Client: What surface does the binder cover? The target is a YlbF family regulator from Bacillota bacterium, or possibly one domain of it: MNEKTLKSLNEFLIALNNDERIIELKKKEENLSSKEVEELSRKMNLASSLYEEDLSRYGFSSPLSIENRKKLHKAKLELDSNENVKEYMQSYLKVKELYSKIDEIIFSSFRNKDKYKC

The starting binder is this nanobody, numbered sequentially along its chain: QVQLQESGGGVVGPGGSLRLACAFSGRTEGIYAQAWFRQTPGEERDFVAAISKITGGASYGDFVEGRFTITRDNAKNTVNLQMNFLKPEDTADYYCAALTLLLGNPPVMYWGQGTQVTVSS

Predicted starting complex, target first:
């Protein structure tokens, strides 16, 4: 990656800290601090951990892995149905799209024929 | 500082496969992207593959034509390059790299020492 590309990337990252999408995501994240959302999140995290552990030990088709997939699915539906969580996820997708644009800049730079010469 | 350690290079016949690995250690929290490049004598380094640590998105150089796959193992903090259907023109030194983006520091590209891949009939 050449010096000009690195400078441009750094300027873009600085501007990113003031991006409305990042600011909105931080605001929506604060709304997840309710006891209800924390409990739903804890349920989902536990279910995910149990599923990952059982998948690693016993494989996708074991009865325990199947049961834990069902628990994970249910916990995710309960979490995703919360209005504050929905609004957070909408903001998260906008930020993910923004990072995908950063990826395009970086990966395009890697393909650039104007590479550093030794 | 980020330390990179490559492995998996070697000699293989045309049409063969190799799996390169790169272990990342040290101050890895600032890594945004991890990549593979290759270089033949007298040529500039060519982009082979990259993966974003943030999005998980991957990109490949045009010459790869679907033959190589970059993957990231978060638990082992490694990046792997599965290389299939190797051709003599894939013969090169393969370098892993990391792009760091940290607040308060300029962006930096760290390089490994390289591992030789030789495809000979």
């Amino acid at each position: 990656m050449n010096e000009k590309t690195l400078k441009s990337l750094n300027e873009f990252l600085i501007a990113l800290n003031n991006d409305e999408r990042i600011i909105e995501l931080k605001k929506k994240e604060e709304n997840l601090s309710s006891k209800e959302v924390e409990e739903l999140s804890r349920k989902m995290n536990l279910a995910s951990s149990l599923y990952e552990e059982d998948l690693s030990r016993y494989g996708f088709s074991s009865p325990l892995s199947i049961e834990n997939r069902k628990k994970l699915h249910k916990a995710k539906l309960e979490l995703d149905s919360n209005e504050n969580v929905k609004e957070y996820m909408q903001s998260y997708l906008k930020v993910k799209e923004l990072y995908s644009k950063i990826d395009e800049i970086i990966f395009s730079s890697f393909r650039n024929k104007d590479k550093y010469k030794c | 500082q980020v330390q990179l350690q490559e492995s998996g290079g070697g000699v293989v016949g045309p049409g063969g496969s190799l799996r390169l690995a790169c272990a990342f250690s040290g101050r890895t929290e600032g890594i945004y992207a991890q990549a593979w490049f290759r270089q033949t004598p007298g040529e500039e380094r060519d982009f082979v593959a990259a993966i974003s640590k943030i999005t998980g998105g991957a990109s490949y150089g045009d010459f790869v034509e679907g033959r190589f796959t970059i993957t990231r193992d978060n638990a082992k903090n490694t990046v792997n390059l599965q290389m299939n259907f190797l051709k003599p023109e894939d013969t090169a030194d393969y370098y892993c790299a990391a792009l760091t983006l940290l607040l308060g520091n300029p962006p930096v590209m760290y390089w490994g020492q390289g591992t030789q891949v030789t495809v000979s009939s």

Consultant: It covers a mostly helical surface. One stretch of the target presents Y99, I102, I106, F107 and F110, with the charged D103 and R111 among them. The nanobody's CDR1, CDR2 and framework settle there, while CDR3 also reaches target L9, N10 and L13. Every structure here, and every verdict on whether binding rises, falls or holds, comes from computation rather than measurement. Each design is compared with the template, the best design so far.

Client: What happens with I54K and G57A in the binder's CDR2?

Consultant: The pair is predicted to boost binding and becomes the template. I54 only rests against target Y99. Lysine keeps that contact, as its long carbon stem allows, and adds a salt bridge to target E29. A57 merely grazes target D103 and F107. The salt bridge is the likelier explanation, though the mutations come together.

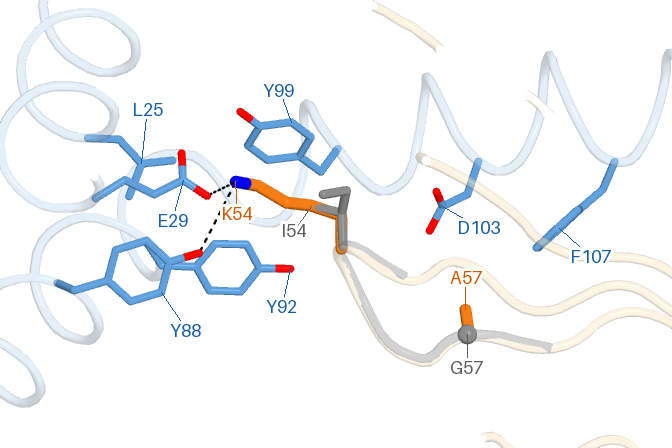
I54K and G57A near target E29, Y99 and F107, with old side chains gray, new ones orange and target residues blue. Each close-up shows one of several predicted models, with close polar atoms joined by dashes; the description keeps to bonds found in a majority of the models.

Client: How about A35I, A50M and P107L?

Consultant: The predicted effect is strongly negative, with no reliable binding pose. In the template, binder A35 and A50 both sit against target F110, A50 also meets F107, and binder P107 lies on target L6 and L9. All three replacements are bulkier and may crowd surfaces that already fit.

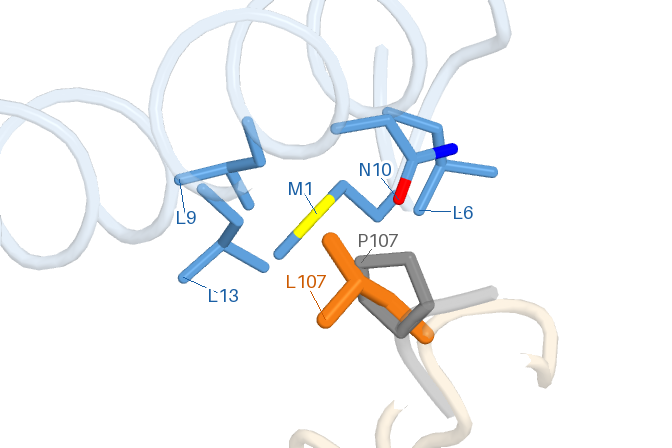
P107L beside target L6, L9 and N10, overlaid on the template's pose.

Client: And A35I and A50M with S52N instead?

Consultant: This too is predicted to diminish binding sharply, and the binder finds no convincing placement. CDR2's S52 normally hydrogen-bonds to target D103, and asparagine would shift that donor. The two enlarged alanines are common to both designs, which makes crowding around target F110 a reasonable suspicion.

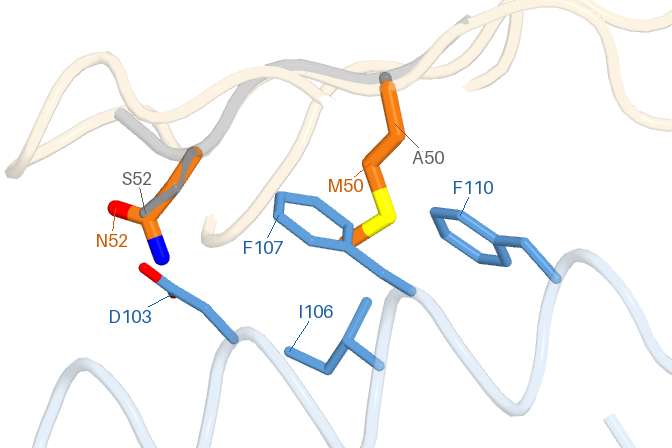
A50M and S52N near target D103, F107 and F110, overlaid on the template's pose.

Client: What do L101V and N105K do in CDR3?

Consultant: They are predicted to diminish binding. L101 spans target L9 and L13, whereas the shorter valine reaches only L13. Binder L99 also loses target M1, and position 105 just brushes target N10 with either side chain. Thinner hydrophobic contact may be the cost in this setting.

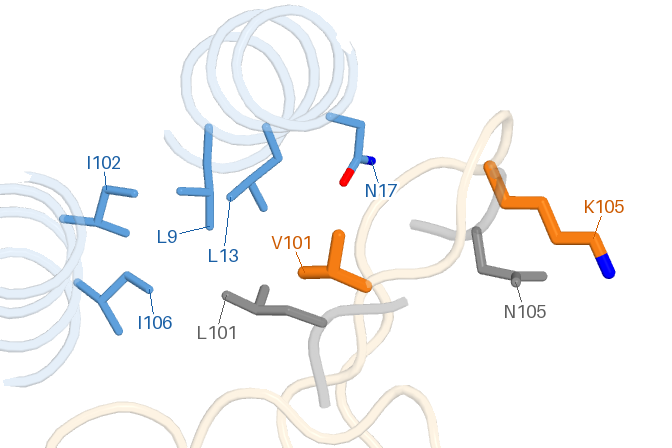
L101V and N105K near target L9, L13 and N17.

Client: Suppose we combine I51Y, K54L, N105S and M109V?

Consultant: The predicted effect is negative. Leucine at 54 stays on target Y99 but cannot pair with E29, and CDR3's residue 109 trades target F110 for L6. Binder Y32 loses its hold on target Y99, gaining a hydrogen bond to the D103 backbone. Positions 51 and 105 contribute little contact either way, so the other losses look more relevant.

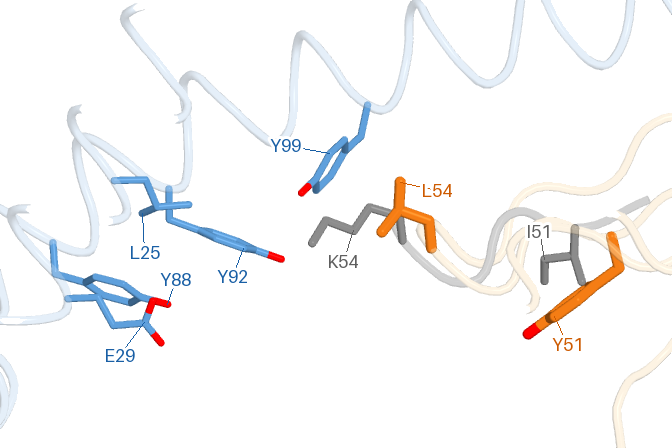
K54L and I51Y, shown with target E29, Y88 and Y99.

Client: What about Y32T in CDR1 with S59R in CDR2?

Consultant: These are predicted to diminish binding, and the pose shifts. Y32 lies across target Y99, I102 and I106 while hydrogen-bonding to D103 and the Y99 backbone. Little threonine retains only D103. R59 keeps target F107 and bonds to the backbone of S108 and F110, but the serine's bond to R111 is gone. Losing the ring and bringing like charges together could both contribute.

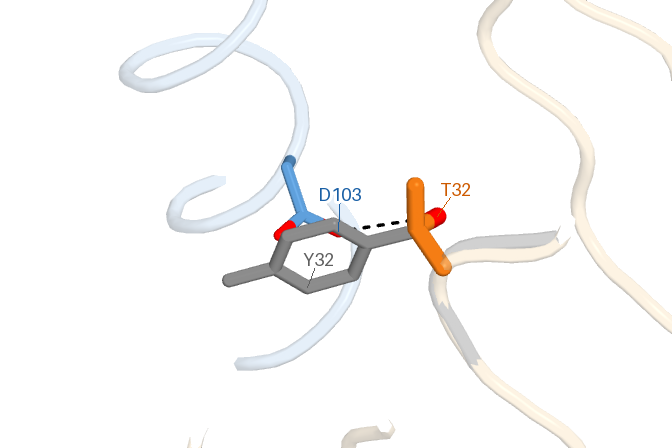
Y32T beside target D103, with the old binder laid onto the new pose.

Client: How do S52E and P107D fare?

Consultant: The predicted effect is heavily negative, leaving no dependable pose. Glutamate replaces a hydrogen-bond donor to target D103 with a like charge, and aspartate puts a charge where proline meets target L6 and L9. Either mismatch could be responsible.

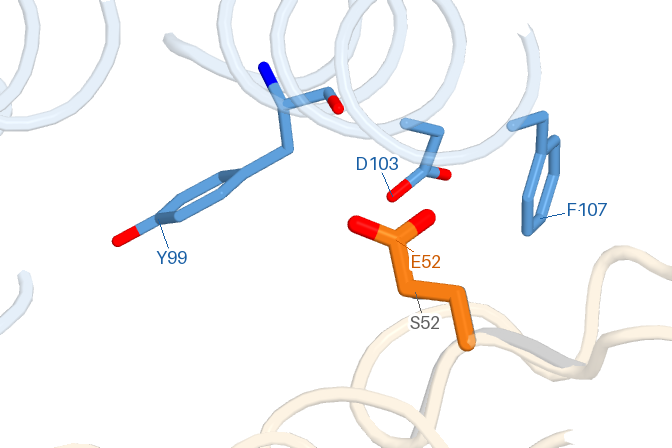
S52E near target Y99, D103 and F107, overlaid on the template's pose.

Client: Take Y32L, A35S, S59Y and P107S together.

Consultant: They are predicted to diminish binding greatly, and no clear complex emerges. Leucine cannot make Y32's hydrogen bonds, the serines bring polarity to contacts with target F110, L6 and L9, and tyrosine adds bulk by target F107 and R111. The blame cannot be divided.

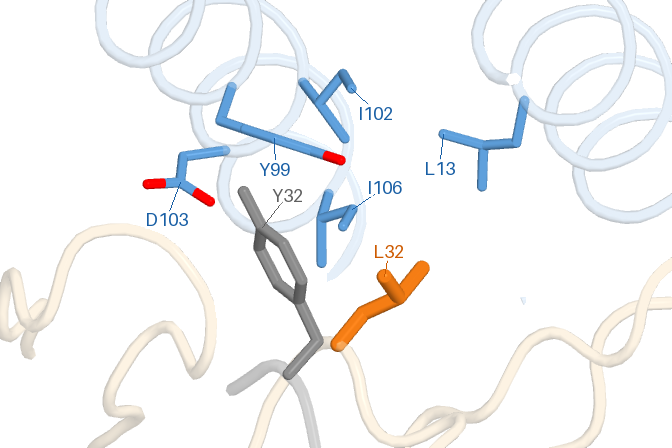
Y32L with target Y99, I102, D103 and I106.

Client: What if Y32L comes with S59W and L103T?

Consultant: Again the predicted effect is strongly negative, without a trustworthy pose. The tyrosine hydroxyl is missing, a large ring replaces the serine bonded to target R111, and CDR3's residue 103, which rests on target N17, gets shorter. The shared Y32L is a suspect, but position 59 turns aromatic in both designs too.

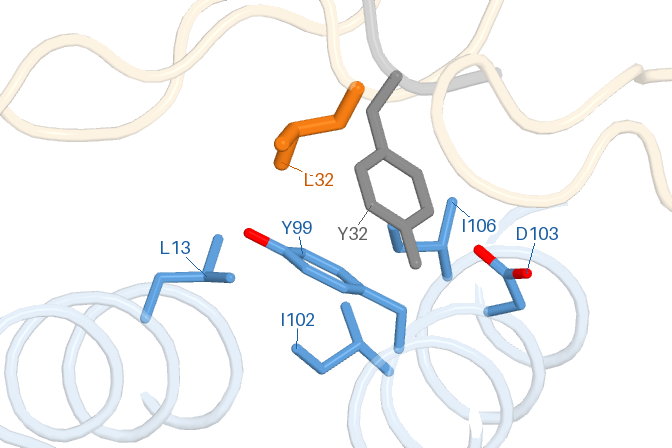
Y32L among target L13, Y99, D103 and I106.

Client: Does S52R with K54L change the picture?

Consultant: The pair is predicted to diminish binding severely, and the pose becomes uncertain. Arginine complements target D103 in charge, but may be too long for the space serine occupies. Leucine meanwhile removes the charge that pairs with target E29.

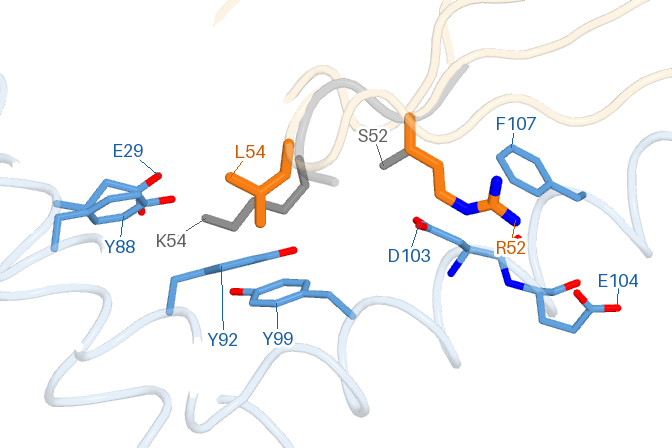
S52R and K54L near target E29, Y99 and D103, overlaid on the template's pose.

Client: And S52R, T55R and S59E, all in CDR2?

Consultant: The predicted effect is sharply negative, with no settled placement. S52 and T55 both offer hydroxyls to target D103, and T55 also nestles against Y99. Two arginines probably overfill that spot. Glutamate might suit target R111, but this combination cannot tell us.

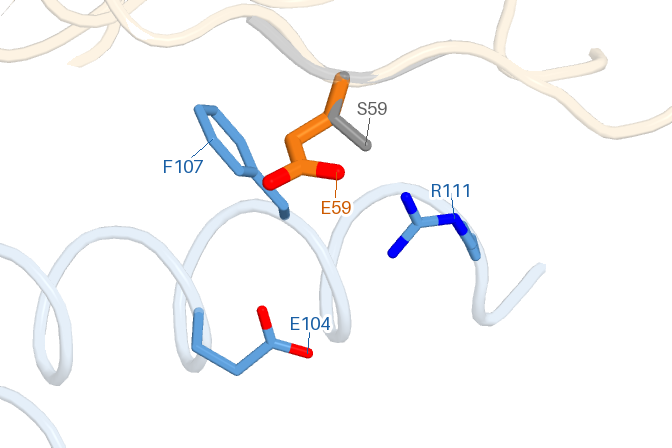
S59E near target E104, F107 and R111, overlaid on the template's pose.

Client: What comes of L99V, L103I and P106M in CDR3?

Consultant: They are predicted to boost binding, so this design becomes the template. V99 keeps target M1 and F110 while letting go of I106, and I103 stays on target N17. Where proline only skims target N10, the longer, flexible methionine lies against both N10 and K7. That added contact may help, although no mutation is isolated.

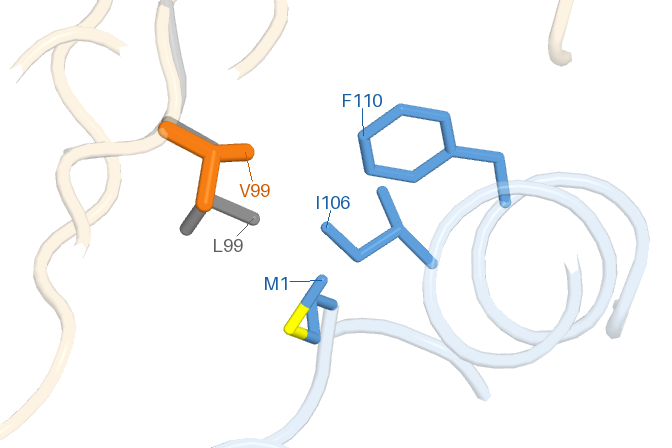
L99V beside target M1, I106 and F110.

Client: How about the conservative-looking Y32F, A50I and S59T?

Consultant: The predicted effect is strongly negative, and no credible pose remains. Phenylalanine keeps the ring but lacks the hydroxyl for bonding around target Y99 and D103. Isoleucine adds bulk against target F107 and F110, and threonine adds a branch beside F107. Similar side chains may not be interchangeable in such close quarters.

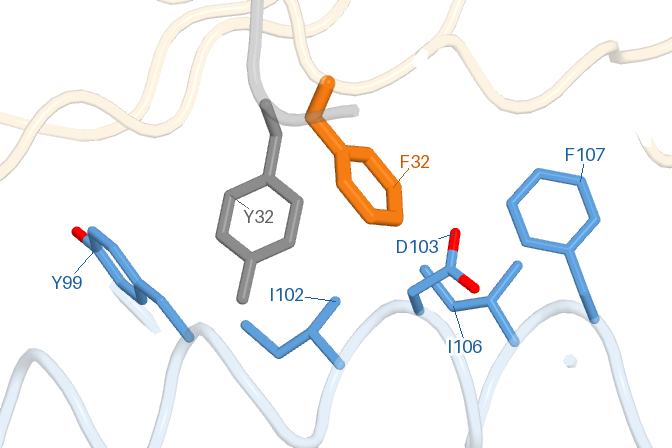
Y32F with target Y99, D103, I106 and F107.

Client: What about I51P, T55S and S59T?

Consultant: This set is predicted to diminish binding markedly, with the binder's position unresolved. I51 hardly meets target F107, but proline could distort the strand leading into CDR2. Serine drops the methyl from a residue wedged against target Y99 and D103. S59T recurs, again without a separate test.

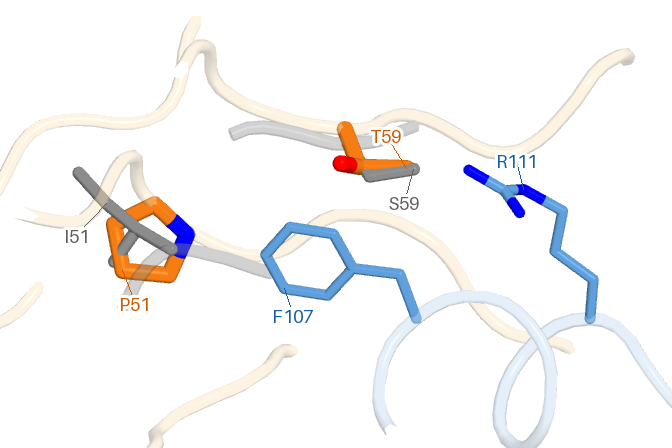
S59T and I51P near target F107 and R111, overlaid on the template's pose.

Client: Suppose L101V and N105K return, with A58I and S59D?

Consultant: The predicted effect is positive, and all four mutations enter the template. D59 stays on target F107 and turns the hydrogen bond with R111 into a salt bridge. Binder D62 also pairs with R111, and binder A57 now sits firmly on F107. I58 and K105 touch the target only lightly, and V101 again gives up target L9. Since the CDR3 pair is unfavorable on an earlier template, the gain plausibly comes from CDR2.

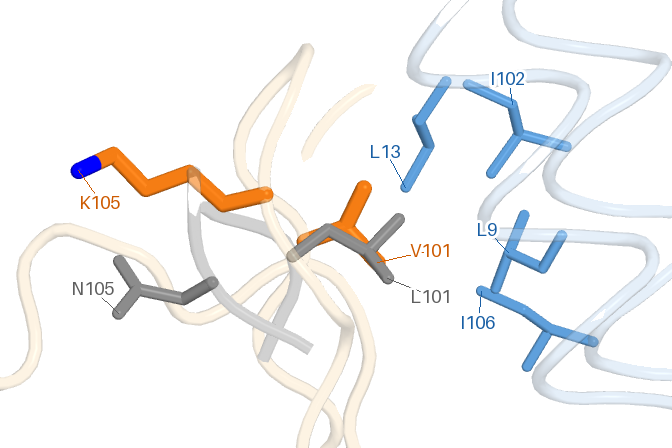
L101V and N105K near target L9, L13 and I102.

Client: What do E29D, Y32H, K54V and M106R do?

Consultant: They are predicted to diminish binding. Binder residue 29 has no lasting contact either way. Histidine retains target I102, I106 and the D103 bond, but loses Y99. In this template K54 pairs with target E29, hydrogen-bonds to Y88 and lies along Y92 and Y99, of which valine keeps only Y99. R106's new backbone bond with target N10 and some extra CDR3 contact apparently fail to compensate.

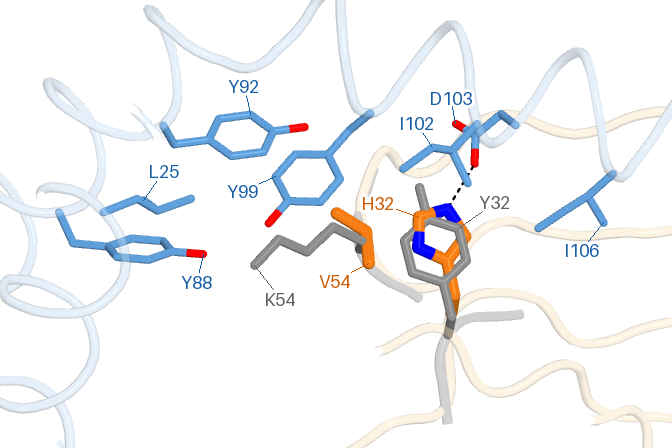
Y32H and K54V among target Y88, Y92, Y99 and D103.

Client: And K54V with just D59S?

Consultant: The predicted effect is negative. Valine again holds only target Y99, while serine keeps F107 but returns to a plain hydrogen bond with R111. Two salt bridges vanish at once, which supports the value of these charge pairs without ranking them.

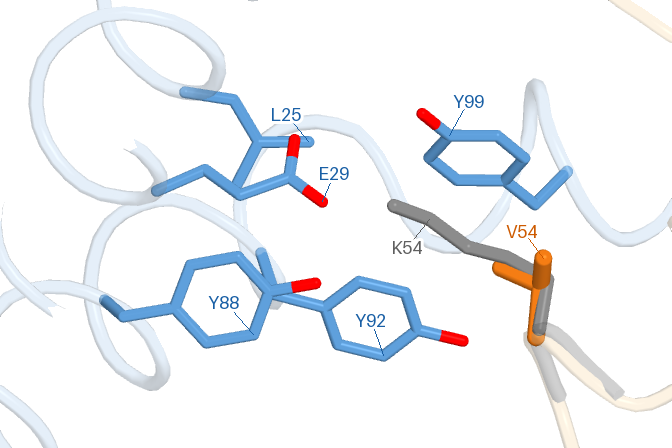
K54V near target E29, Y88, Y92 and Y99.

Client: How do A50L, L102F and I103V compare?

Consultant: They are predicted to diminish binding substantially, yielding no reliable pose. Binder I103 now sits among target L16, N17, I22 and K26, a niche valine may underfill, while binder L102 only grazes target L13. Every design that enlarges A50 loses its pose, suggesting little room by target F107 and F110, though other mutations always accompany it.

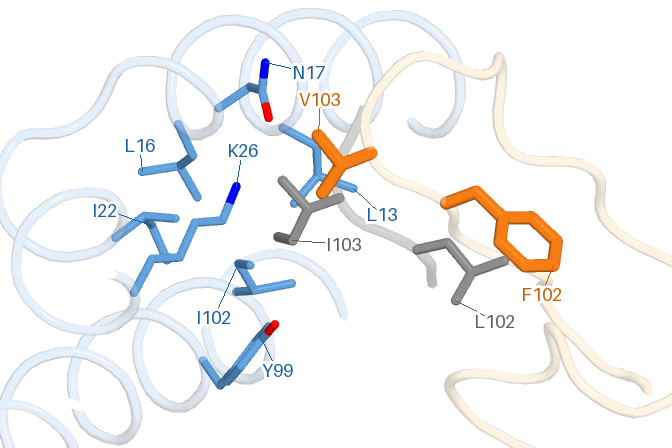
I103V and L102F near target L13, L16, N17, I22 and K26.

Client: What about T55D, I58V and D59Y?

Consultant: The predicted effect is strongly negative, with no convincing complex. Aspartate at 55 would face the equally negative target D103, and tyrosine at 59 gives up the charge pairing with target R111. Residue 58 only brushes target F107, so it seems the least likely cause.

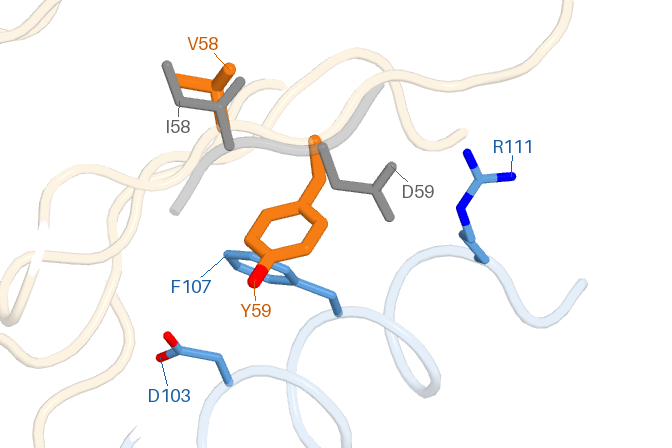
D59Y and I58V near target D103, F107 and R111, overlaid on the template's pose.

Client: Which design comes out best overall?

Consultant: The one carrying I54K, G57A, A58I, S59D, L99V, L101V, L103I, N105K and P106M. It is predicted to bind far better than the start, with moderate confidence in the modelled interface. Its sequence is: QVQLQESGGGVVGPGGSLRLACAFSGRTEGIYAQAWFRQTPGEERDFVAAISKKTGAIDYGDFVEGRFTITRDNAKNTVNLQMNFLKPEDTADYYCAAVTVLIGKMPVMYWGQGTQVTVSS

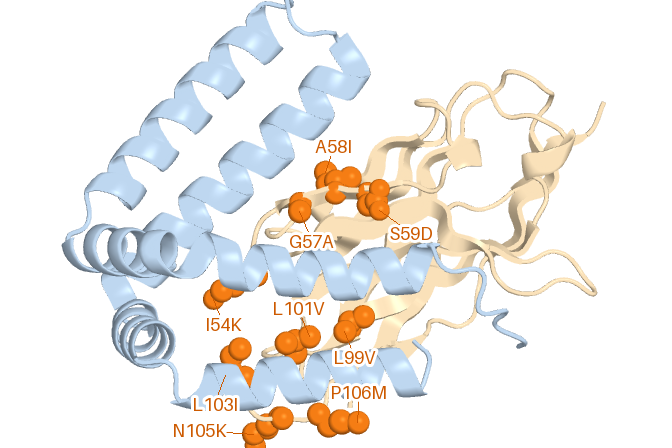
The whole final complex, target pale blue and binder pale orange, with side chains that differ from the start as orange spheres.

Client: So what does this target want from a binder?

Consultant: The predictions favor a hydrophobic core flanked by matched charges. Target D103 is best met by neutral hydroxyls from binder Y32, S52 and T55, with the tyrosine ring covering target Y99, I102 and I106. Target F107 and F110 suit small alanines at binder 35 and 50, alongside framework F37 and F47. At the edges, binder K54 answers target E29, and binder D59 and D62 answer target R111. CDR3 supplies nonpolar contact, with P107 on target L6 and L9, V101 on L13, and I103 by L16 and I22.

Mutations always come in groups, so the cautions are inferences: avoid bulk at binder 35 and 50, acids or long side chains at 52 and 55, aromatics at 59, and replacing Y32, K54 or P107.